The target is the hydrogenase 3 maturation endopeptidase HyCI from Methanoregulaceae, with this sequence: MTTDLIFPDLRRRLAGTRLITVVGIGDELSPSDRHGMTAAREIDRQSIPGVQVFLAETVPENITGPLRKYRPDHVLFLDAAEMGERPGTIARIEPEQVRARLFSTHALPLPVVMEYIERDIGIPVTLLGIQPETSSPGNALSGTDRRYFDENLRQVSEVLRDR

Its site is a largely helical surface where nonpolar side chains lie among charged ones. The 81-residue minibinder that faces it starts as: MEDPFRSWGDRNASLRQLGLELVVFADGVFDEETPESLERIVERLAADYGVESRAEIDEEAIRLSMRRGGERATLRRERSR

The two are predicted to dock like this:
């Protein structure tokens, strides 16, 4: 697989889960900061069994109450992140990178919320970063980079289906 | 390849910015915890960033005092209820 390192890792992390909450993070009005929301909406449209999608936008702390009720086996966050990669790349962001706040987000307490979910609610969390277009005026992904993003997102969806 | 995010450099928020994030977080989950539990959680979260802190939380306000290396910050967020 052309993106083998991320998808085998994601498969291991999600193996055996029955219920997963996918959380979209981002500002829909920002072309460079909406990719987590775009990805979450696409996953939501697929109606994958055992997957619930939450569109948290820029307020990730809103998910904590619903998580206590739903009690998923895993929480998967999707957020735009500047990673120095090809636009449309999807990669898992390590916990120490989350604490260093190396990715761009308008969800001010995201690293704090993720730690709270893991330590105090008791649900494992994964963050997938989505590399935005590298030009500042840039906008949505387009051309071959959009197709690259679409293919990567398709593979994330297959991991979710096959778990 | 090493950590894909290392090239960005560490742009840690100032102590005050971390404090703002913590008090916003605490207000957001206030109804899910007792005040005492939330104080402990906030203090632990600050410690994960290398920050010593004291949180005092009640129905009126969230107060947070923080220290890192000689830098200090004190924040108060009034609760609207």
């Amino acid at each position: 697989m052309t993106t083998d390192l991320i998808f085998p890792d994601l498969r291991r992390r999600l193996a055996g889960t029955r219920l997963i909450t996918v959380v979209g993070i981002g500002d829909e009005l920002s072309p460079s900061d909406r990719h987590g929301m775009t990805a979450a909406r696409e996953i939501d449209r697929q109606s994958i069994p055992g997957v619930q999608v939450f569109l948290a936008e820029t307020v990730p702390e809103n998910i904590t109450g619903p998580l206590r009720k739903y009690r998923p086996d895993h929480v998967l966050f999707l957020d735009a992140a500047e990673m120095g990669e090809r636009p449309g790349t999807i990669a898992r962001i390590e916990p120490e990178q989350v604490r260093a706040r190396l990715f761009s987000t308008h969800a001010l307490p995201l690293p704090v919320v993720m730690e709270y979910i893991e330590r105090d609610i008791g649900i494992p969390v994964t963050l997938l970063g989505i590399q935005p277009e590298t030009s500042s005026p840039g906008n949505a992904l387009s051309g071959t980079d959009r197709r690259y993003f679409d293919e990567n997102l398709r593979q994330v969806s297959e991991v979710l289906r096959d778990r | 390849m090493e950590d894909p995010f290392r090239s960005w450099g560490d742009r840690n928020a100032s102590l005050r910015q971390l404090g703002l994030e913590l008090v916003v977080f605490a207000d957001g989950v206030f109804d899910e915890e007792t005040p005492e539990s939330l104080e402990r959680i906030v203090e632990r979260l600050a410690a994960d960033y290398g920050v010593e802190s004291r949180a005092e939380i009640d129905e009126e306000a969230i107060r947070l005092s923080m220290r890192r290396g000689g830098e200090r910050a004190t924040l108060r967020r009034e609760r609207s209820r």

On the target, the nonpolar patch includes Leu108, Val112 and Tyr116, and the charged residues include Arg68, Arg99, Glu115, Arg119 and Asp120. All structures and binding effects here are computed, not measured in a laboratory. Each variant is made from and compared with the template, the best design so far.

Where does the variant with tryptophan in place of Phe25 land relative to the template? Far below it in predicted binding. Phe25, on the binder's first helix, rests against the target's Val112 and Tyr116. With tryptophan, no reliable bound arrangement emerges, suggesting that the double ring is too bulky here.

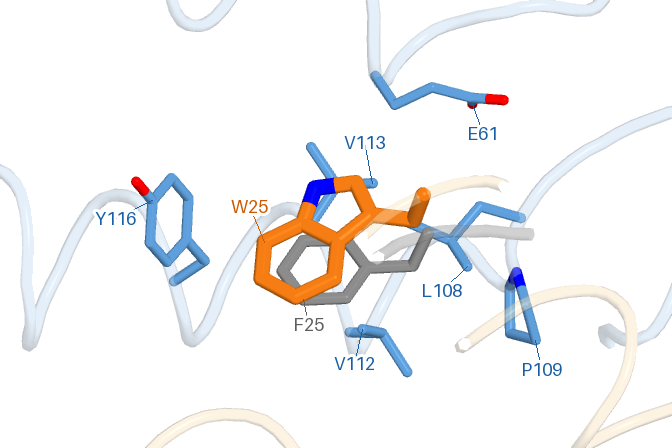
Tryptophan (orange) in place of Phe25 (gray), with target residues including Val112 and Tyr116 (blue). Dashes in these pictures mark polar contacts in a single prediction; only those that persist from model to model count as bonds in the text.

Would tyrosine in place of Arg44 compromise the binder's hold? Yes, severely, by prediction. Arg44, on the second helix, forms a salt bridge with the target's Asp120 and lies against its Arg119 despite their like charges. The variant cannot be placed with confidence, perhaps because neutral tyrosine gives up that bridge.

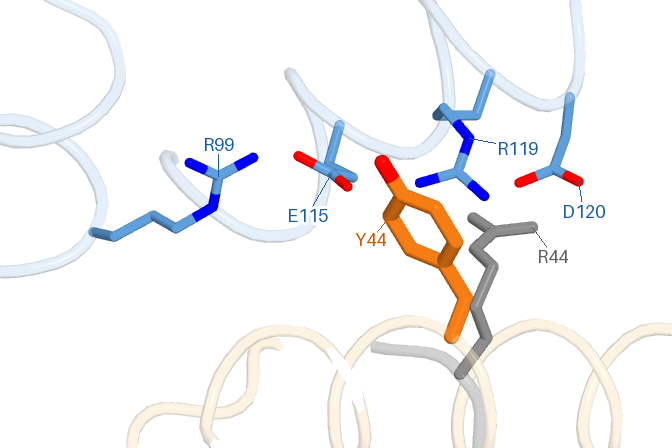
Tyrosine in place of Arg44, overlaid on the template's pose near target Arg119 and Asp120.

What does aspartate in place of Tyr49 do to binding? It is predicted to impair it greatly. Tyr49 leans from the second helix onto the target's Arg99. Aspartate offers an opposite charge, yet the binder's position becomes uncertain, so the ring's broad surface may matter more.

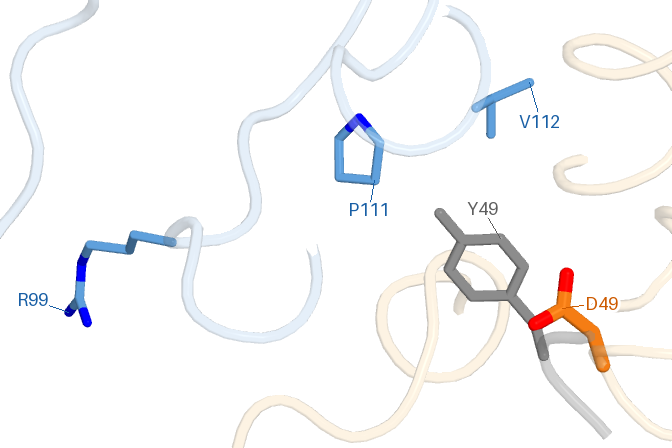
Aspartate in place of Tyr49, beside target Arg99, Pro111 and Val112.

True or false: tryptophan in place of Gln17 strengthens binding? False; computed binding gets much weaker. Gln17, on the first helix, has no lasting contact with the target, and the variant has no dependable pose. The contacts do not explain the loss.

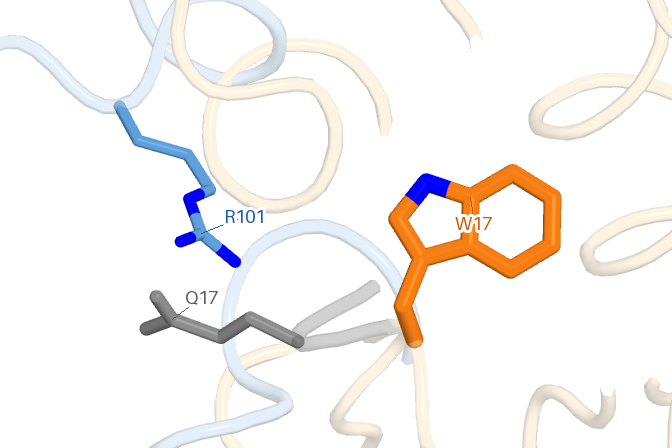
Tryptophan in place of Gln17, overlaid on the template's pose near target Arg101.

Is the variant with aspartate in place of Ala13 and tyrosine in place of Val29 worse at binding? Yes, far worse, as modelled. Loop position 13 makes no steady contact either way. On the first helix, Tyr29 keeps valine's contacts with the target's Thr64 and Tyr116, and adds packing against its Glu61 and a hydrogen bond to that residue's backbone. However, the binder shifts and its Leu22 leaves the target's Val112. The larger ring may force that move, though neither substitution is tested alone.

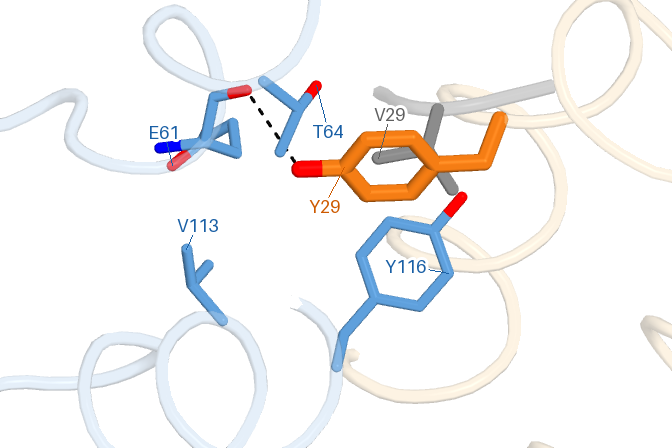
Tyrosine in place of Val29, beside target Glu61, Thr64 and Tyr116.

Where does the variant with valine in place of Asn12 and tryptophan in place of Tyr49 land? Far below the template, by prediction. Loop residue Asn12 has no regular partner, while Tyr49 lies against the target's Arg99. No credible complex emerges; tryptophan may fit poorly there, or valine may disturb the loop.

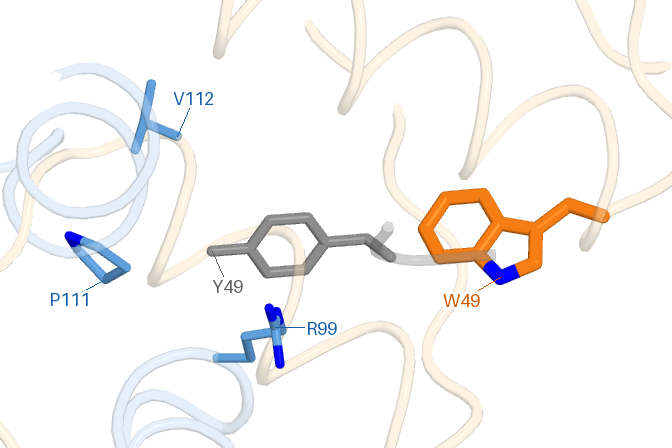
Tryptophan in place of Tyr49, overlaid on the template's pose near target Arg99 and Pro111.

Would methionine in place of Trp8 and phenylalanine in place of Glu21 loosen the hold? Yes, a large loss is expected. Trp8, in a loop, has no steady contact in this template, but first-helix Glu21 pairs with the target's Arg101 and touches its Leu108. Phenylalanine cannot form that salt bridge, which may contribute to the variant's uncertain placement.

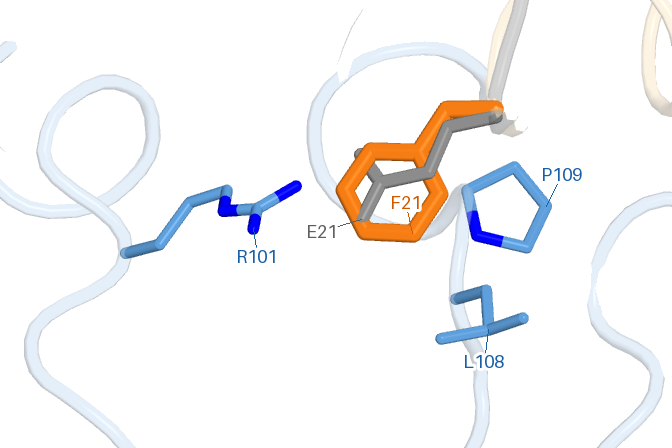
Phenylalanine in place of Glu21, overlaid on the template's pose near target Arg101 and Leu108.

What do lysine in place of Pro4 and isoleucine in place of Gly9 do to binding? They sharply impair predicted binding, leaving no trustworthy pose. Neither original loop residue consistently touches the target, so contacts offer no explanation. Proline restricts a backbone and glycine frees it, so the loop's shape may change.

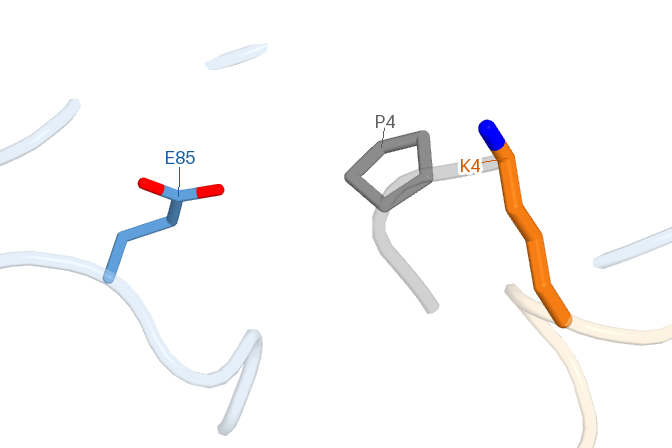
Lysine in place of Pro4, overlaid on the template's pose near target Glu85.

True or false: tyrosine in place of Glu33, with tryptophan in place of Tyr49, strengthens binding? False; modelled binding is far weaker. Glu33, in the loop after the first helix, forms a salt bridge with the target's Arg68 and both hydrogen-bonds to and rests on its Tyr116. The variant has no reliable placement, which could reflect the lost charge, a disturbed contact between position 49 and the target's Arg99, or both.

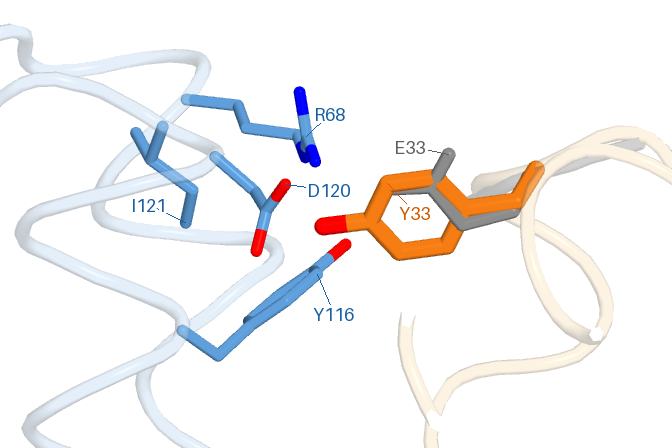
Tyrosine in place of Glu33, overlaid on the template's pose near target Arg68 and Tyr116.

Is the variant with glutamate in place of Asp3 and leucine in place of Glu33 worse than the template? Yes, it is predicted to be much worse, with no convincing pose. The first change keeps the charge at a loop position lacking steady contacts. Leucine seems the likelier cause, since it can neither pair with the target's Arg68 nor hydrogen-bond to its Tyr116.

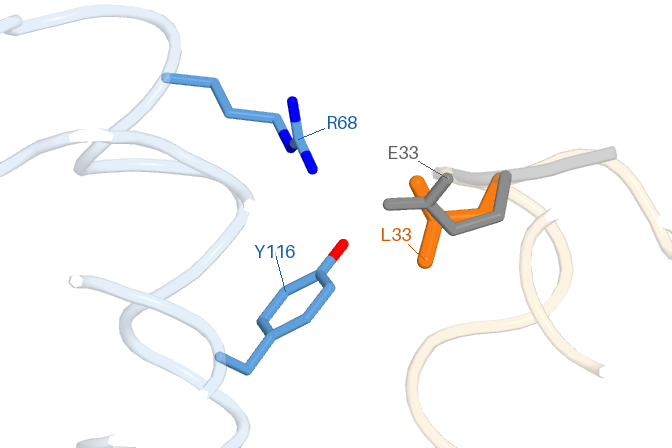
Leucine in place of Glu33, overlaid on the template's pose near target Arg68 and Tyr116.

Where does the variant with isoleucine in place of Ala13 land? Far above the template in predicted binding. Alanine has no steady partner, whereas isoleucine reaches the target's Arg99. The binder shifts, its Trp8 settles against the target's Pro95 and Glu115, and its Glu21 forms a salt bridge with Arg99. The larger nonpolar side chain probably helps anchor the loop. This variant becomes the template.

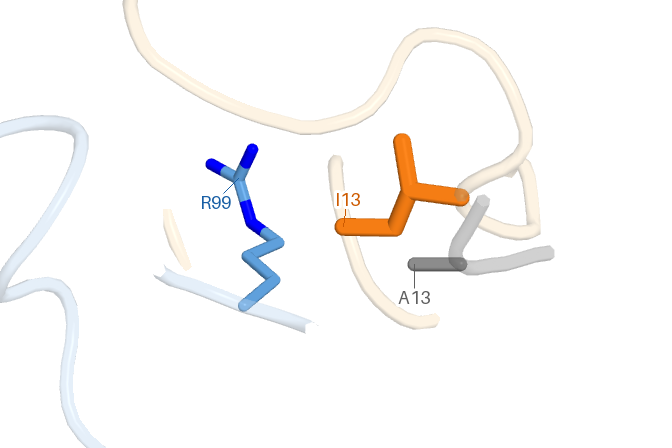
Isoleucine in place of Ala13 beside target Arg99, with the old binder overlaid on the new pose.

Would serine in place of Phe25 compromise the new template's hold? Yes, the computed hold weakens drastically, and the pose becomes uncertain. Small, polar serine presumably cannot cover the target's Val112 and Tyr116 as the ring does.

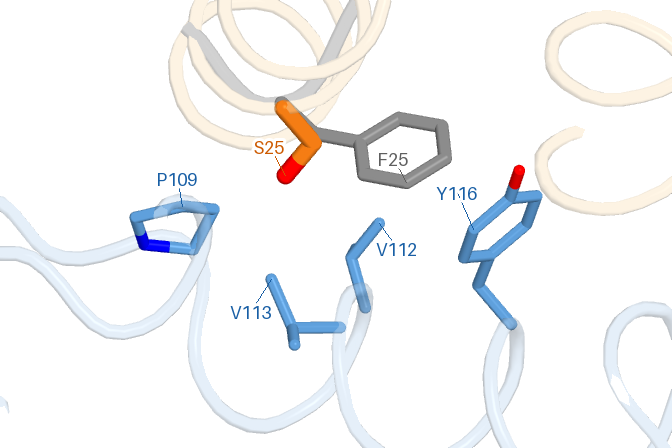
Serine in place of Phe25, overlaid on the template's pose near target Val112 and Tyr116.

What do lysine in place of Trp8 and tyrosine in place of Glu33 do to binding? They are predicted to impair it heavily. Trp8 now nestles among the target's Pro95, Val98, Met114, Glu115, Glu118 and Val125, and lysine keeps none of those contacts. Tyr33 hydrogen-bonds to the target's Arg68 and Tyr116 and still rests on the latter, but the salt bridge is gone. The binder also shifts, and its Glu32 stops packing against the target's Thr64. Either substitution could be costly.

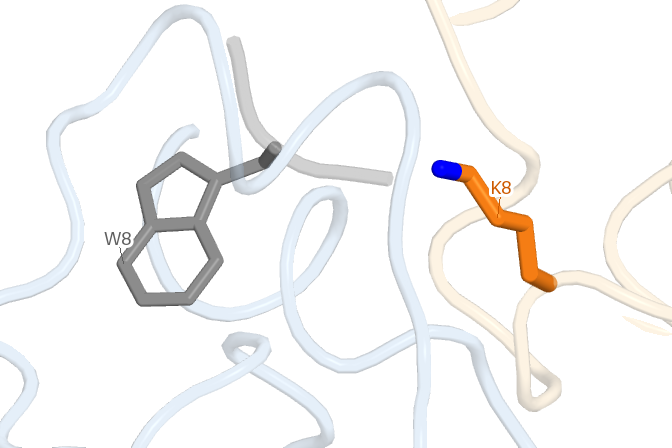
Lysine in place of Trp8, with the old binder overlaid on the new pose and no target residue near enough to draw.

True or false: phenylalanine in place of Arg44 strengthens binding? False; expected binding falls steeply, with no secure placement. As with tyrosine, a ring apparently cannot make up for the salt bridge to the target's Asp120.

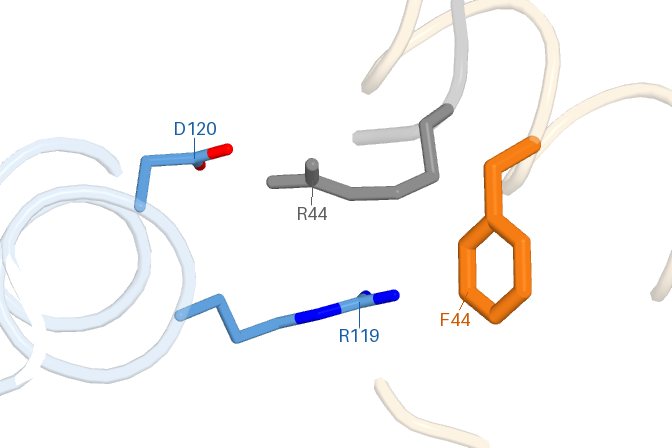
Phenylalanine in place of Arg44, overlaid on the template's pose near target Arg119 and Asp120.

Is the variant with tyrosine in place of Gly9 and histidine in place of Arg44 worse at binding? Yes, far worse, by prediction. Gly9's backbone hydrogen bond to the backbone of the target's Pro95 disappears, and neighbouring Trp8 loses the target's Pro95 and Glu115. His44 hydrogen-bonds to the target's Arg119 but lacks the bridge to its Asp120. Both changes plausibly contribute.

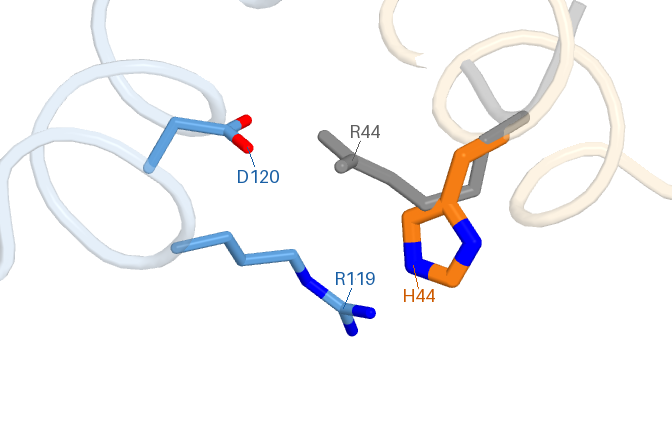
Histidine in place of Arg44, beside target Arg119 and Asp120.

Where does the variant with serine in place of Phe5 and tyrosine in place of Ile41 land? Below the template in computed binding. Loop residue Phe5 only grazes the target's Glu115 and Arg119, and serine makes no steady contact. On the second helix, Tyr41 meets the target's Tyr116 and Asp120 as isoleucine does. The binder's Trp8 gains target Leu127, and its Asp10 gains backbone hydrogen bonds to target Glu96 and Arg99. However, binder Glu33 and Arg44 stop packing against target Tyr116 and Arg119, respectively, which may outweigh those gains.

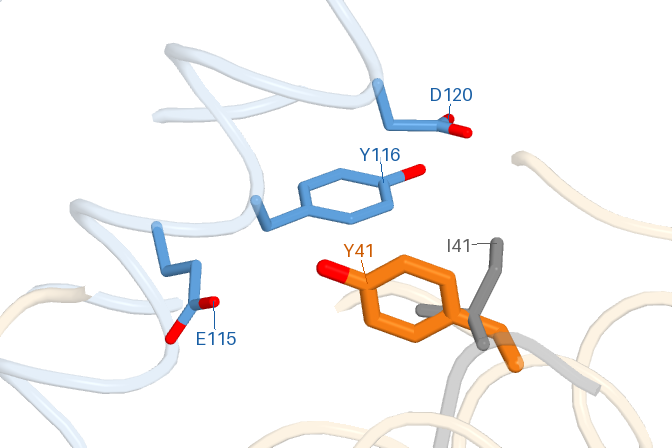
Tyrosine in place of Ile41, beside target Glu115, Tyr116 and Asp120.

Would isoleucine in place of Glu21 compromise the hold? Yes, greatly, as modelled. Glu21 pairs with the target's Arg99 and lies against its Pro109. With isoleucine no dependable complex emerges, suggesting that nonpolar bulk cannot replace the charge.

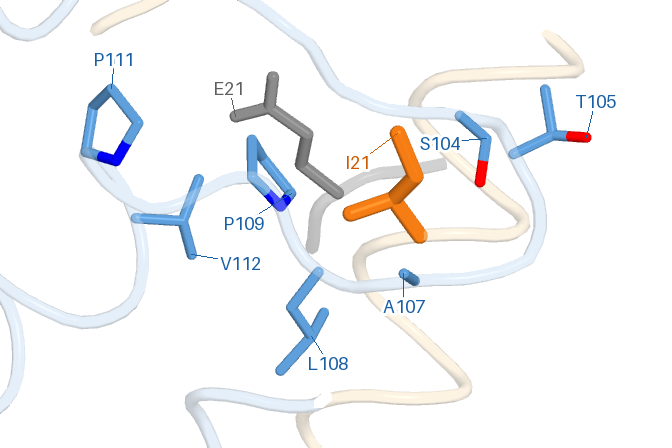
Isoleucine in place of Glu21, beside target Leu108, Pro109 and Val112.

What do leucine in place of Phe25 and isoleucine in place of Leu45 do to binding? They are predicted to enhance it. Leu25 keeps the target's Val112 and Tyr116 and adds its Val113. On the second helix, Ile45 keeps the target's Glu115 and adds its Val112, which the binder's Glu21 now also touches. These branched side chains seem to fit the nonpolar patch more closely, though neither can be credited alone. Both are carried forward.

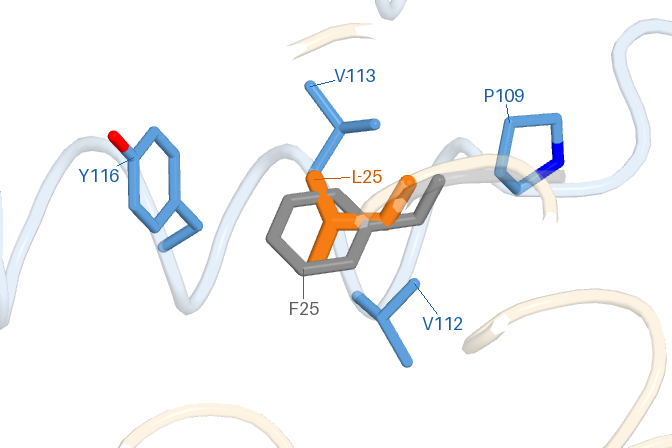
Leucine in place of Phe25, beside target Val112, Val113 and Tyr116.

The best design overall, predicted to bind far better than the start, has isoleucine in place of Ala13, leucine in place of Phe25 and isoleucine in place of Leu45: MEDPFRSWGDRNISLRQLGLELVVLADGVFDEETPESLERIVERIAADYGVESRAEIDEEAIRLSMRRGGERATLRRERSR

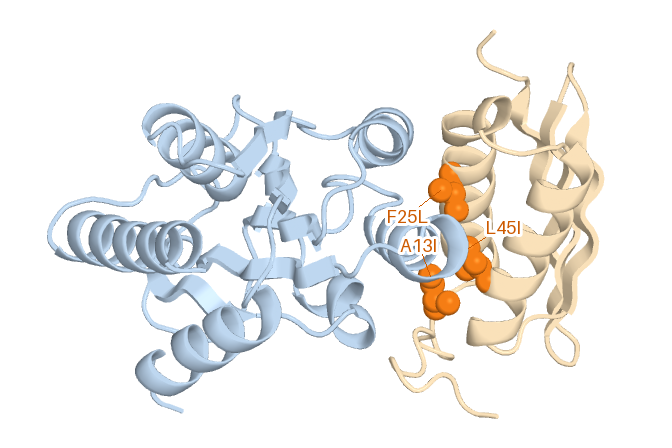
The whole final complex, with the target pale blue, the binder pale orange and the side chains that differ from the start as orange spheres.

What does this target want from a binder? The predictions favor medium-sized nonpolar side chains at binder positions 22, 25, 29, 41 and 45, covering the target's Val112 and Tyr116. In the binder's loop they favor Ile13 against target Arg99, and probably Trp8 against target Pro95 and Met114.

Around that core, they favor complementary charges: binder Glu21 with target Arg99, binder Glu32 and Glu33 with target Arg68, and binder Arg44 with target Asp120. The binder's Asp3 and Asp48 also pair with target Arg119, while its Tyr49 rests on and hydrogen-bonds to target Arg99.

The predictions disfavor trading the charges at binder positions 21, 44 and probably 33 for neutral bulk. They also weigh against tryptophan or serine at 25, aspartate at 49 and tryptophan at 17.